The target is the biofilm development regulator YmgB/AriR family protein from Erwiniaceae, or possibly one domain of it.

Target sequence: MPQTRVGPALQNYLDSPDEQYATEAAIIGSIVRKLVATTGHVNNRAIILALVNELESKNNPIHQDVLRNCLQIVVGHTPDENN

Starting nanobody, numbered sequentially along the chain: QVQLVESGGGLVQAGGSLRLSCAASGSISSFLAMGWYRQAPGKQRELVATIVIGGILLYADSVKGRFTISRDNAKNTVYLQMNSLKPEDTAVYYCRHVDSSSYDADSYWGQGTQVTVSS

The predicted pose of the binder on its target:
């Protein structure tokens, strides 16, 4: 199992996502696996930046609204300063 | 460390407008996202609008077309222009700033400002 260092709030969400956001959770998981494979580590900052890059891609097969939902999830599960 | 100063809340009639401001200061060179969440009595805190690094704008469906978020980069300040206000928009509005830590992201919250929309 590849190791991940996403924040605990995001990891908990990805382990049991809302059914309506299953596609978004899968996309975030794919980005996590890609980051681990290419750089050897992952954090919430890297996921946010990767999603921004995906949204800027003009030929991206993933619908823009789905990518924006992914961003909302990751930003929304960014730990408070005391986490 | 990031400090947030909120202003612009108040009481307004339905159909009216308000503009919220949130100024960030301190160690803000690692900006990732900044915006607004709200919490009505008895409800969970919810996203209203957020600006993400790279100029990406995120809005809750309930406010699309009525609210506009913008940022003044020189002042590290975000504004929420709230038009066509409804009683359902009544809530405490919290500014949120998401910034990089040493190796991840952390968020900071303002104290909140009350918005009350009368029918």
């Amino acid at each position: 199992m590849p190791q991940t260092r996403v924040g605990p709030a995001l990891q908990n969400y990805l382990d049991s996502p809302d059914e309506q956001y299953a596609t978004e959770a899968a996309i975030i998981g794919s980005i996590v696996r890609k980051l681990v494979a290419t750089t050897g580590h992952v954090n919430n900052r890297a996921i946010i930046l990767a999603l921004v890059n995906e949204l800027e891609s003009k030929n991206n097969p993933i619908h823009q609204d789905v990518l924006r939902n992914c961003l909302q999830i990751v930003v929304g599960h960014t730990p408070d300063e005391n986490n | 460390q990031v400090q947030l100063v909120e202003s612009g809340g108040g009481l307004v009639q339905a159909g009216g407008s308000l503009r919220l401001s949130c100024a960030a200061s301190g160690s803000i060179s690692s900006f990732l996202a900044m915006g607004w969440y709200r919490q009505a009595p008895g409800k969970q805190r919810e996203l209203v609008a957020t600006i993400v690094i790279g100029g990406i704008l995120l809005y809750a469906d309930s406010v699309k077309g009525r609210f506009t978020i913008s940022r003044d980069n020189a002042k590290n300040t975000v504004y929420l222009q709230m038009n066509s206000l409804k009683p359902e928009d009544t809530a405490v509005y919290y500014c949120r700033h998401v910034d990089s830590s040493s190796y991840d992201a952390d968020s900071y919250w303002g104290q909140g400002t009350q918005v009350t929309v009368s029918s």

All structures and binding effects here are computed, and only experiments could confirm them.

Problem: In round 1, what does swapping S to D at position 100, in the binder's CDR3 loop, do?

Solution: Predicted binding is stronger. The starting design has no reliable docked position, whereas D100 lies against the target's helical R45 and forms a salt bridge with it. That charge pair plausibly anchors the loop, and this design becomes the current lead.

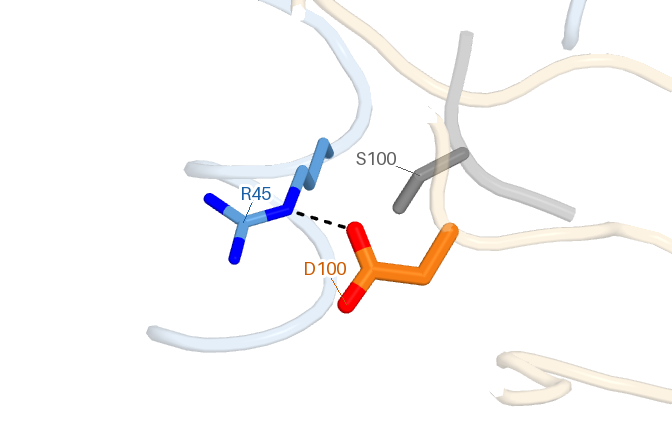
S to D at position 100 beside R45, with the old side chain gray, the new one orange and target residues blue. In every panel, a dashed line is a polar contact in that particular model; the text goes by what most predictions agree on, which may be fewer bonds.

Problem: What follows from I to T at position 28 in CDR1, together with D to R at position 106 in CDR3?

Solution: This is expected to be a much stronger binder, and both swaps carry forward. D106 sits near the target's like-charged E81; R106 forms a salt bridge there and rests on target P79. Binder S107 also gains hydrogen bonds to target P79 and D80. Position 28 makes no lasting contact either way, so relieving repulsion is the likelier explanation, though neither swap is tested alone.

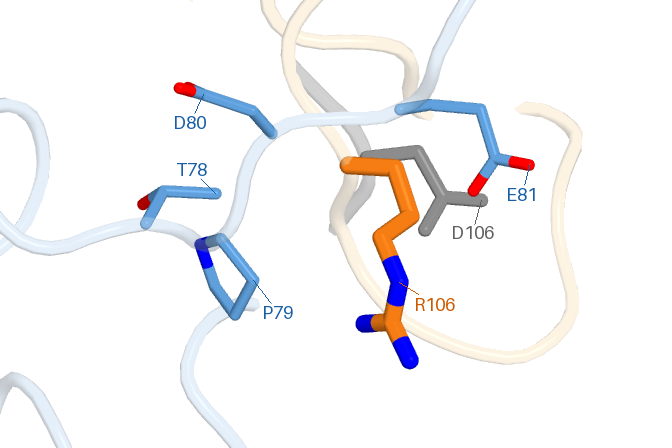
D to R at position 106, with target residues T78 to E81.

Problem: How does the current lead respond to S to Y at position 107 in CDR3?

Solution: The swap is expected to hurt badly. S107 hydrogen bonds along the target's P79 to E81 loop, partly backbone to backbone. Y107 trades that pairing for packing on target T78 and P79 and a backbone bond to N83, while binder R106 stops packing on the loop. In this setting, the ring seems not to repay those losses.

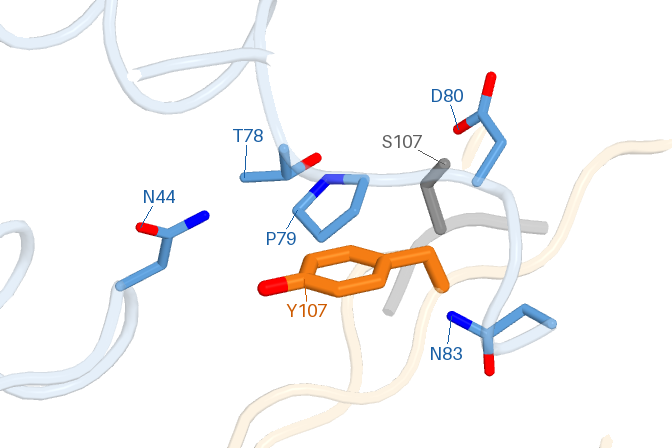
S to Y at position 107, near target T78, P79, D80 and N83.

Problem: What about Y to W at position 108, also in CDR3?

Solution: Predicted binding is about the same, so Y108 stays. The larger ring extends its contact from target E81 to N82, and binder A105 meets target R45, but binder R106 leaves target P79. These changes may cancel.

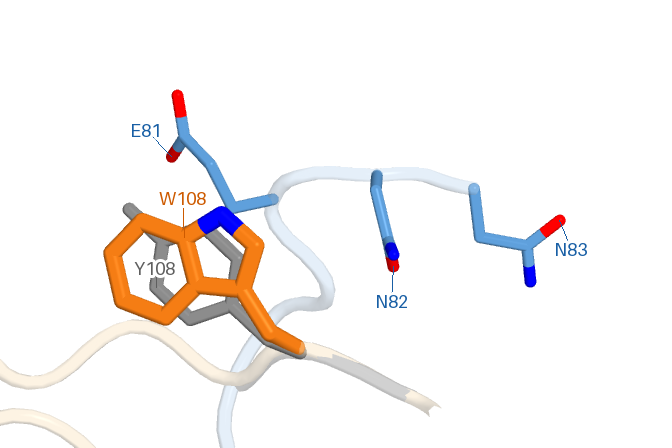
Y to W at position 108, with target E81, N82 and N83.

Problem: In CDR3, how does S to E at position 101 combine with S to Y at position 107?

Solution: The pair is far inferior by the score. Neither S101 nor E101 holds a contact with the target. Y107 again packs on target T78 and P79 at the expense of serine's hydrogen bonds, and binder R96 loses its bond to the target's T78 backbone.

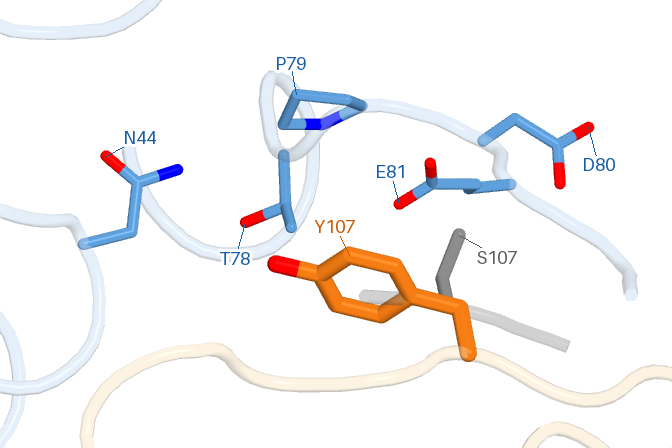
S to Y at position 107, near target N44 and T78 to E81.

Problem: Round 6 makes G to H at position 54 in CDR2, with V to I at position 98 and S to Y at position 107 in CDR3. What happens?

Solution: Predicted binding is stronger, and all three swaps enter the current lead. G54 only grazes the target's helical E56; H54 hydrogen bonds to it and packs on target V52. I98 fills space against target V75 and T78 that valine scarcely reaches. Y107 gives up serine's bonds but covers target T78 and P79 and now bonds to N44 and, through its backbone, N82. Framework Y37 also engages target V75 and G76. The accompanying swaps may let the ring settle differently, but this round cannot apportion credit.

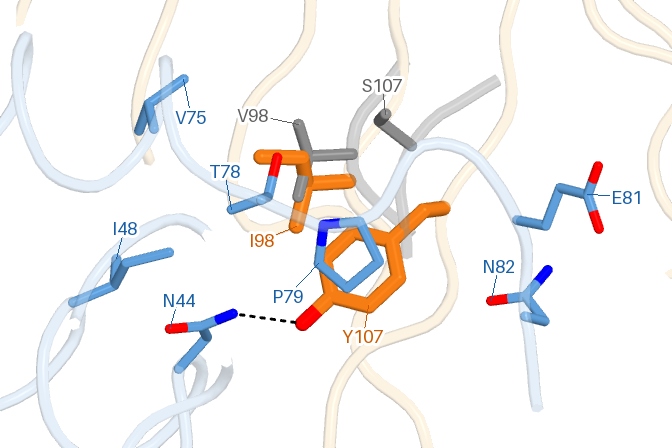
S to Y at position 107 and V to I at position 98, near target N44, V75, T78 and P79.

Problem: In and around CDR2, what comes of H to K at position 54, L to W at position 58 and Y to S at position 59?

Solution: The variant is expected to be a much weaker binder. K54 forms a salt bridge with target E56, but W58 keeps only Q72 of leucine's target partners R68, L71 and Q72. S59 loses tyrosine's faint touch on target Q72. The binder shifts, perhaps to accommodate tryptophan, and its D100 loses the salt bridge to target R45.

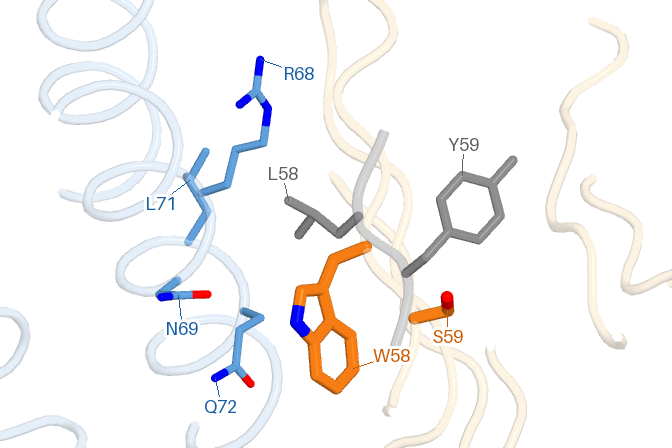
L to W at position 58 and Y to S at position 59, with target R68, L71 and Q72.

Problem: How does CDR3 take R to Q at position 96, S to N at position 101 and Y to G at position 107?

Solution: Predicted binding is weaker. R96 hydrogen bonds to target T78 and the P79 backbone, while the shorter Q96 merely brushes target V75. G107 pairs with the target loop's backbone but has no ring to pack. A new backbone bond from N101 to target R45 apparently does not compensate.

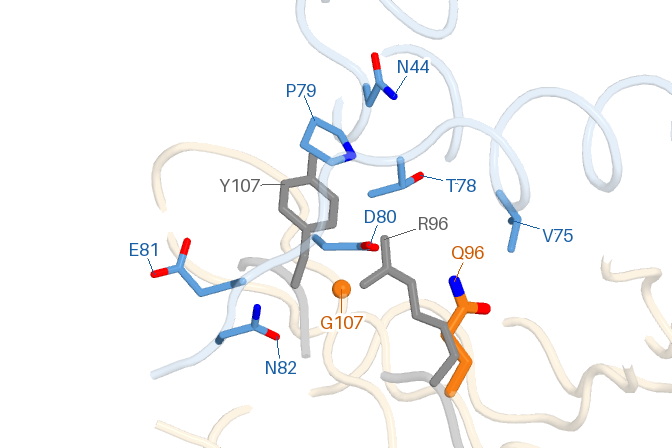
Y to G at position 107 and R to Q at position 96, near target N44, V75, T78 and P79.

Problem: What results from L to H at position 58, R to G at position 96 and S to P at position 101?

Solution: Together they are expected to hurt greatly, and no dependable pose remains. The swaps replace a leucine packed on the target's helix, remove arginine's hydrogen bonding group and constrain the CDR3 backbone. Any of these could contribute.

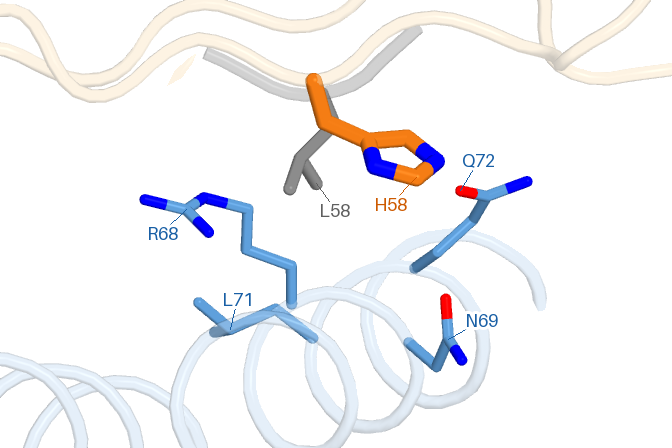
L to H at position 58, with the variant laid onto the earlier pose beside target R68, L71 and Q72.

Problem: Round 10 pairs L to A at position 57 in CDR2 with Y to D at position 103 in CDR3. How does it fare?

Solution: It is inferior by the score. Position 57 still skims target R68, and position 103 keeps its backbone bond to target N43. Binder I98 and D100 lose packing, suggesting an indirect effect.

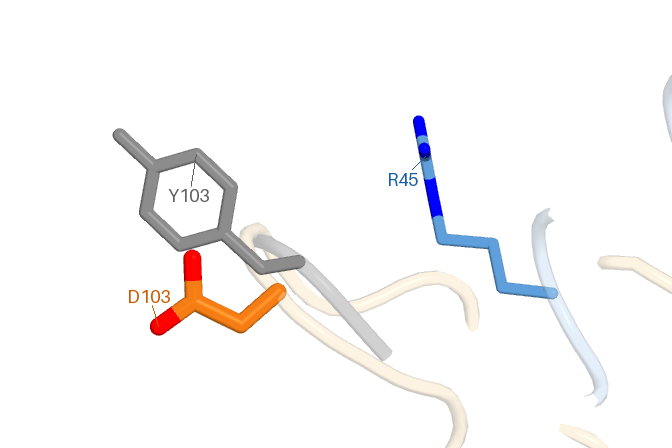
Y to D at position 103, with target R45.

Problem: What if L to F at position 58 accompanies Y to H at position 107?

Solution: Predicted binding is far weaker. F58 retains target L71 and Q72 but loses R68. H107 contacts target P79 and D80 but lacks tyrosine's hold on N44 and T78. Binder A33 and Y37 also release the target's V75 and G76 patch, so these rings may seat the binder less well.

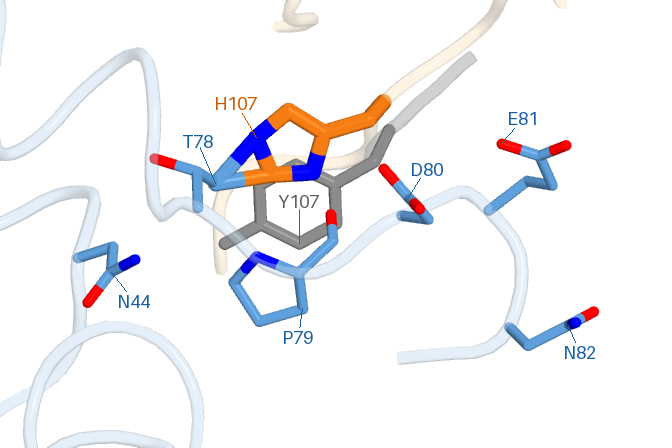
Y to H at position 107, near target N44, T78, P79 and D80.

Problem: Does L to T at position 57 matter on its own?

Solution: It is expected to hurt. Both side chains only graze target R68, so direct contacts do not explain the result. Binder A33, Y37 and I98 lose packing around target V75 to T78, hinting that L57 supports the binder's shape.

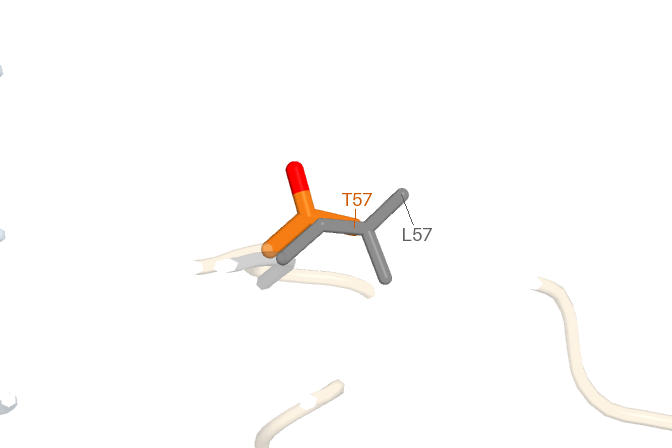
L to T at position 57, with no target residue near enough to draw.

Problem: What is the effect of I to S at position 53 and I to V at position 56 in CDR2, plus I to H at position 98?

Solution: A much weaker binder is expected. S53 largely gives up isoleucine's packing on target V52. V56 keeps target V52 and L55 but falls short of L71, and H98 loses V75 and scarcely meets T78. Smaller or more polar side chains probably cover this hydrophobic face poorly.

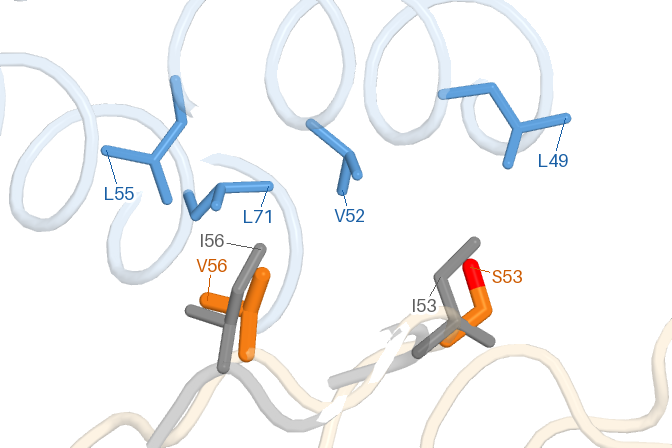
I to V at position 56 and I to S at position 53, with target L49, V52, L55 and L71.

Problem: How does Y to L at position 108 compare with the current lead?

Solution: It is far inferior by the score. Y108 only brushes target N82, and L108 has no stable contact, a small difference for such a drop. Framework Y37 and L47 lose their hold on the target's helix, so the ring may help position the binder indirectly.

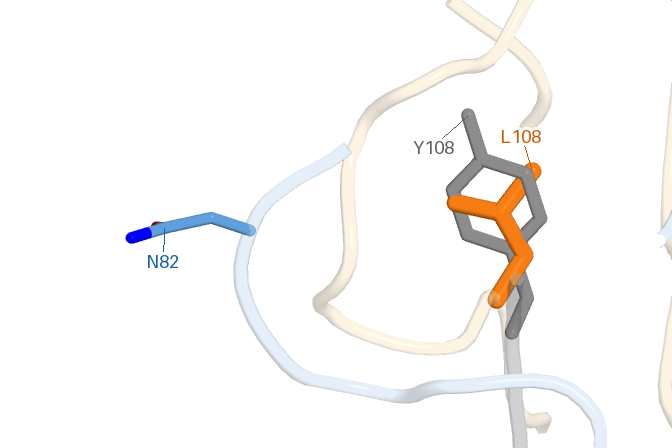
Y to L at position 108, with target N82.

Problem: Consider H to R at position 54, L to I at position 57 and Y to K at position 108. What do they do?

Solution: Predicted binding is much weaker. R54 forms a salt bridge with target E56 and a hydrogen bond to N53, while I57 still skims target R68 and K108 holds no contact. Binder I53 and I56 lose target V52 and L71, respectively. The lost packing and missing ring may outweigh the new charge pair.

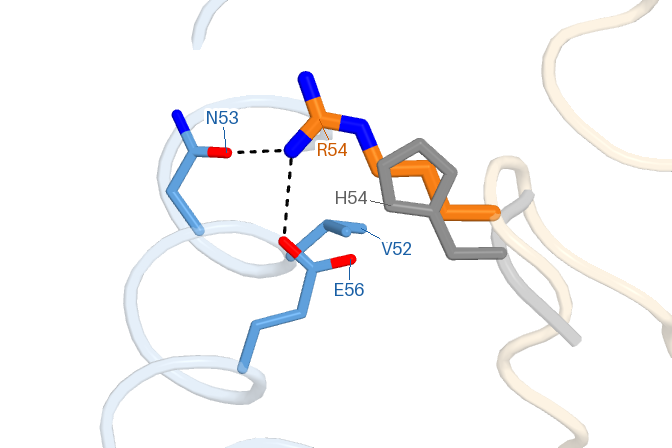
H to R at position 54, with target V52, N53 and E56.

Problem: What happens when round 16 reverses Y to S at position 107?

Solution: The reversal is expected to hurt. S107 recovers its bonds along target P79 to E81, but tyrosine's packing and bond to target N44 disappear, as does binder Y37's grip on target V75 and G76. This isolates a context effect: tyrosine is favored alongside the binder's H54 and I98, and serine before they arrive.

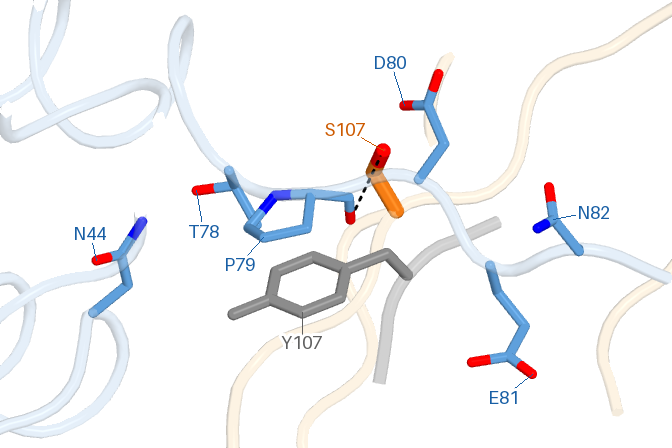
Y to S at position 107, near target N44 and T78 to N82.

Problem: How do Y to M at position 103 and Y to F at position 108 perform?

Solution: This is expected to be a weaker binder. M103 preserves the backbone bond to target N43, while F108 loses the light touch on target N82. Binder I98 leaves target T78, and framework W109 loses its bond to target D80, possibly through a change in CDR3 shape.

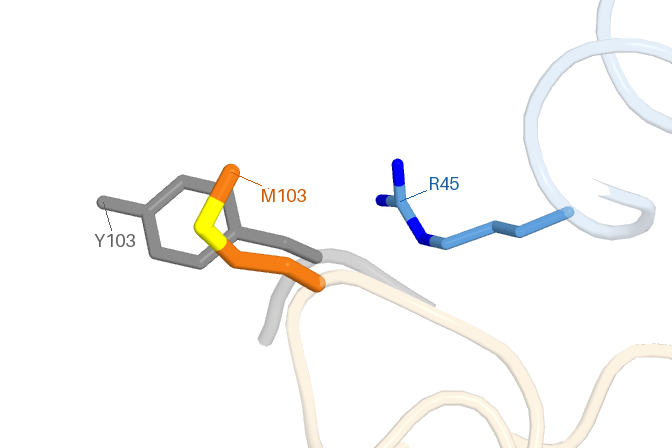
Y to M at position 103, with target R45.

Problem: Within CDR3, what follows from R to D at position 96 and D to Y at position 104?

Solution: The pair is expected to hurt severely. Y104 packs on target N43 as aspartate does, but D96 loses arginine's bonds to target T78 and P79. A short acidic side chain probably suits this acidic target loop poorly. Binder Y107 also loses its bond to target N44.

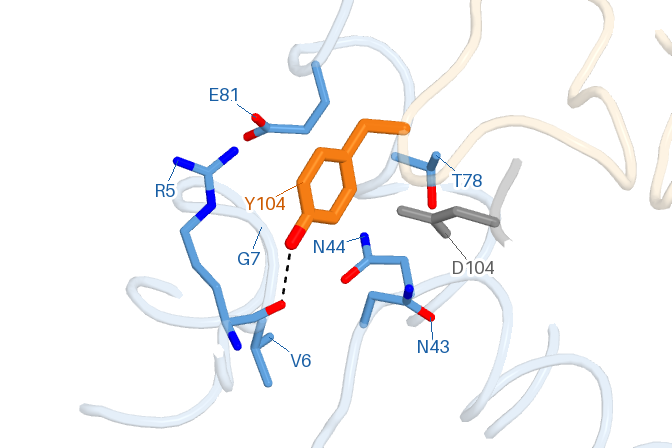
D to Y at position 104, with the old binder laid onto the new pose near target N43, N44, T78 and E81.

Problem: What comes of I to V at position 56, I to T at position 98 and Y to N at position 108?

Solution: Predicted binding is far weaker, with no reliable docking. Both isoleucines pack on hydrophobic target residues in the current lead, so shrinking them while removing the Y108 ring may take away too much support. Their separate effects are unresolved.

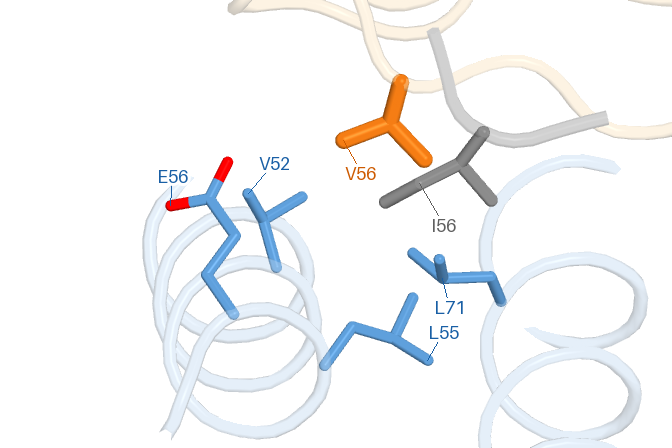
I to V at position 56, with target V52, L55, E56 and L71.

The best design is the one from round 6, carrying T28, H54, I98, D100, R106 and Y107. It has a confidently modelled interface and is far superior to the start by the score.

Final sequence: QVQLVESGGGLVQAGGSLRLSCAASGSTSSFLAMGWYRQAPGKQRELVATIVIHGILLYADSVKGRFTISRDNAKNTVYLQMNSLKPEDTAVYYCRHIDDSSYDARYYWGQGTQVTVSS

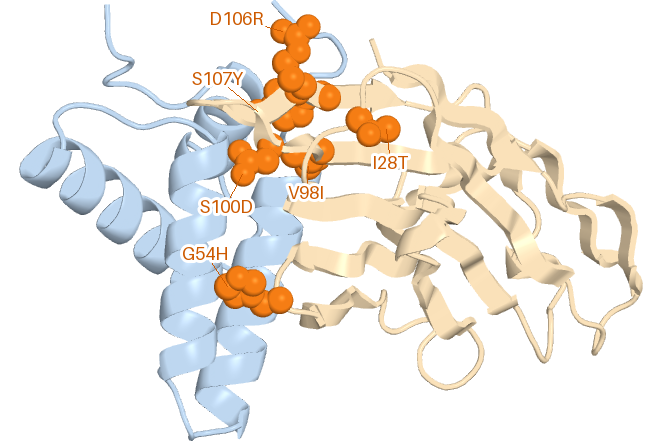
The whole final complex, with the target pale blue, the binder pale orange and side chains that differ from the start as orange spheres.

The predictions favor hydrophobic coverage of the target's helices: binder I53, I56, L58 and I98 against the face containing V52, L55, L71 and V75, supported by binder A33, Y37 and L47. At its edge, binder H54 offers both packing and a hydrogen bond to target E56.

They also favor an acid at binder position 100 for target R45, and arginines at binder positions 96 and 106 near the target's acidic tail, although R106 ends up against N82 rather than bridging to E81. Binder Y107 suits target N44, T78 and P79 when H54 and I98 are present.

The predictions discourage acids at binder positions 96 and 106, smaller or more polar replacements for the packing isoleucines, and rings at position 58, though that evidence comes from combined swaps. They also favor keeping the binder's L57 and a large aromatic residue at position 108, even though both hardly meet the target.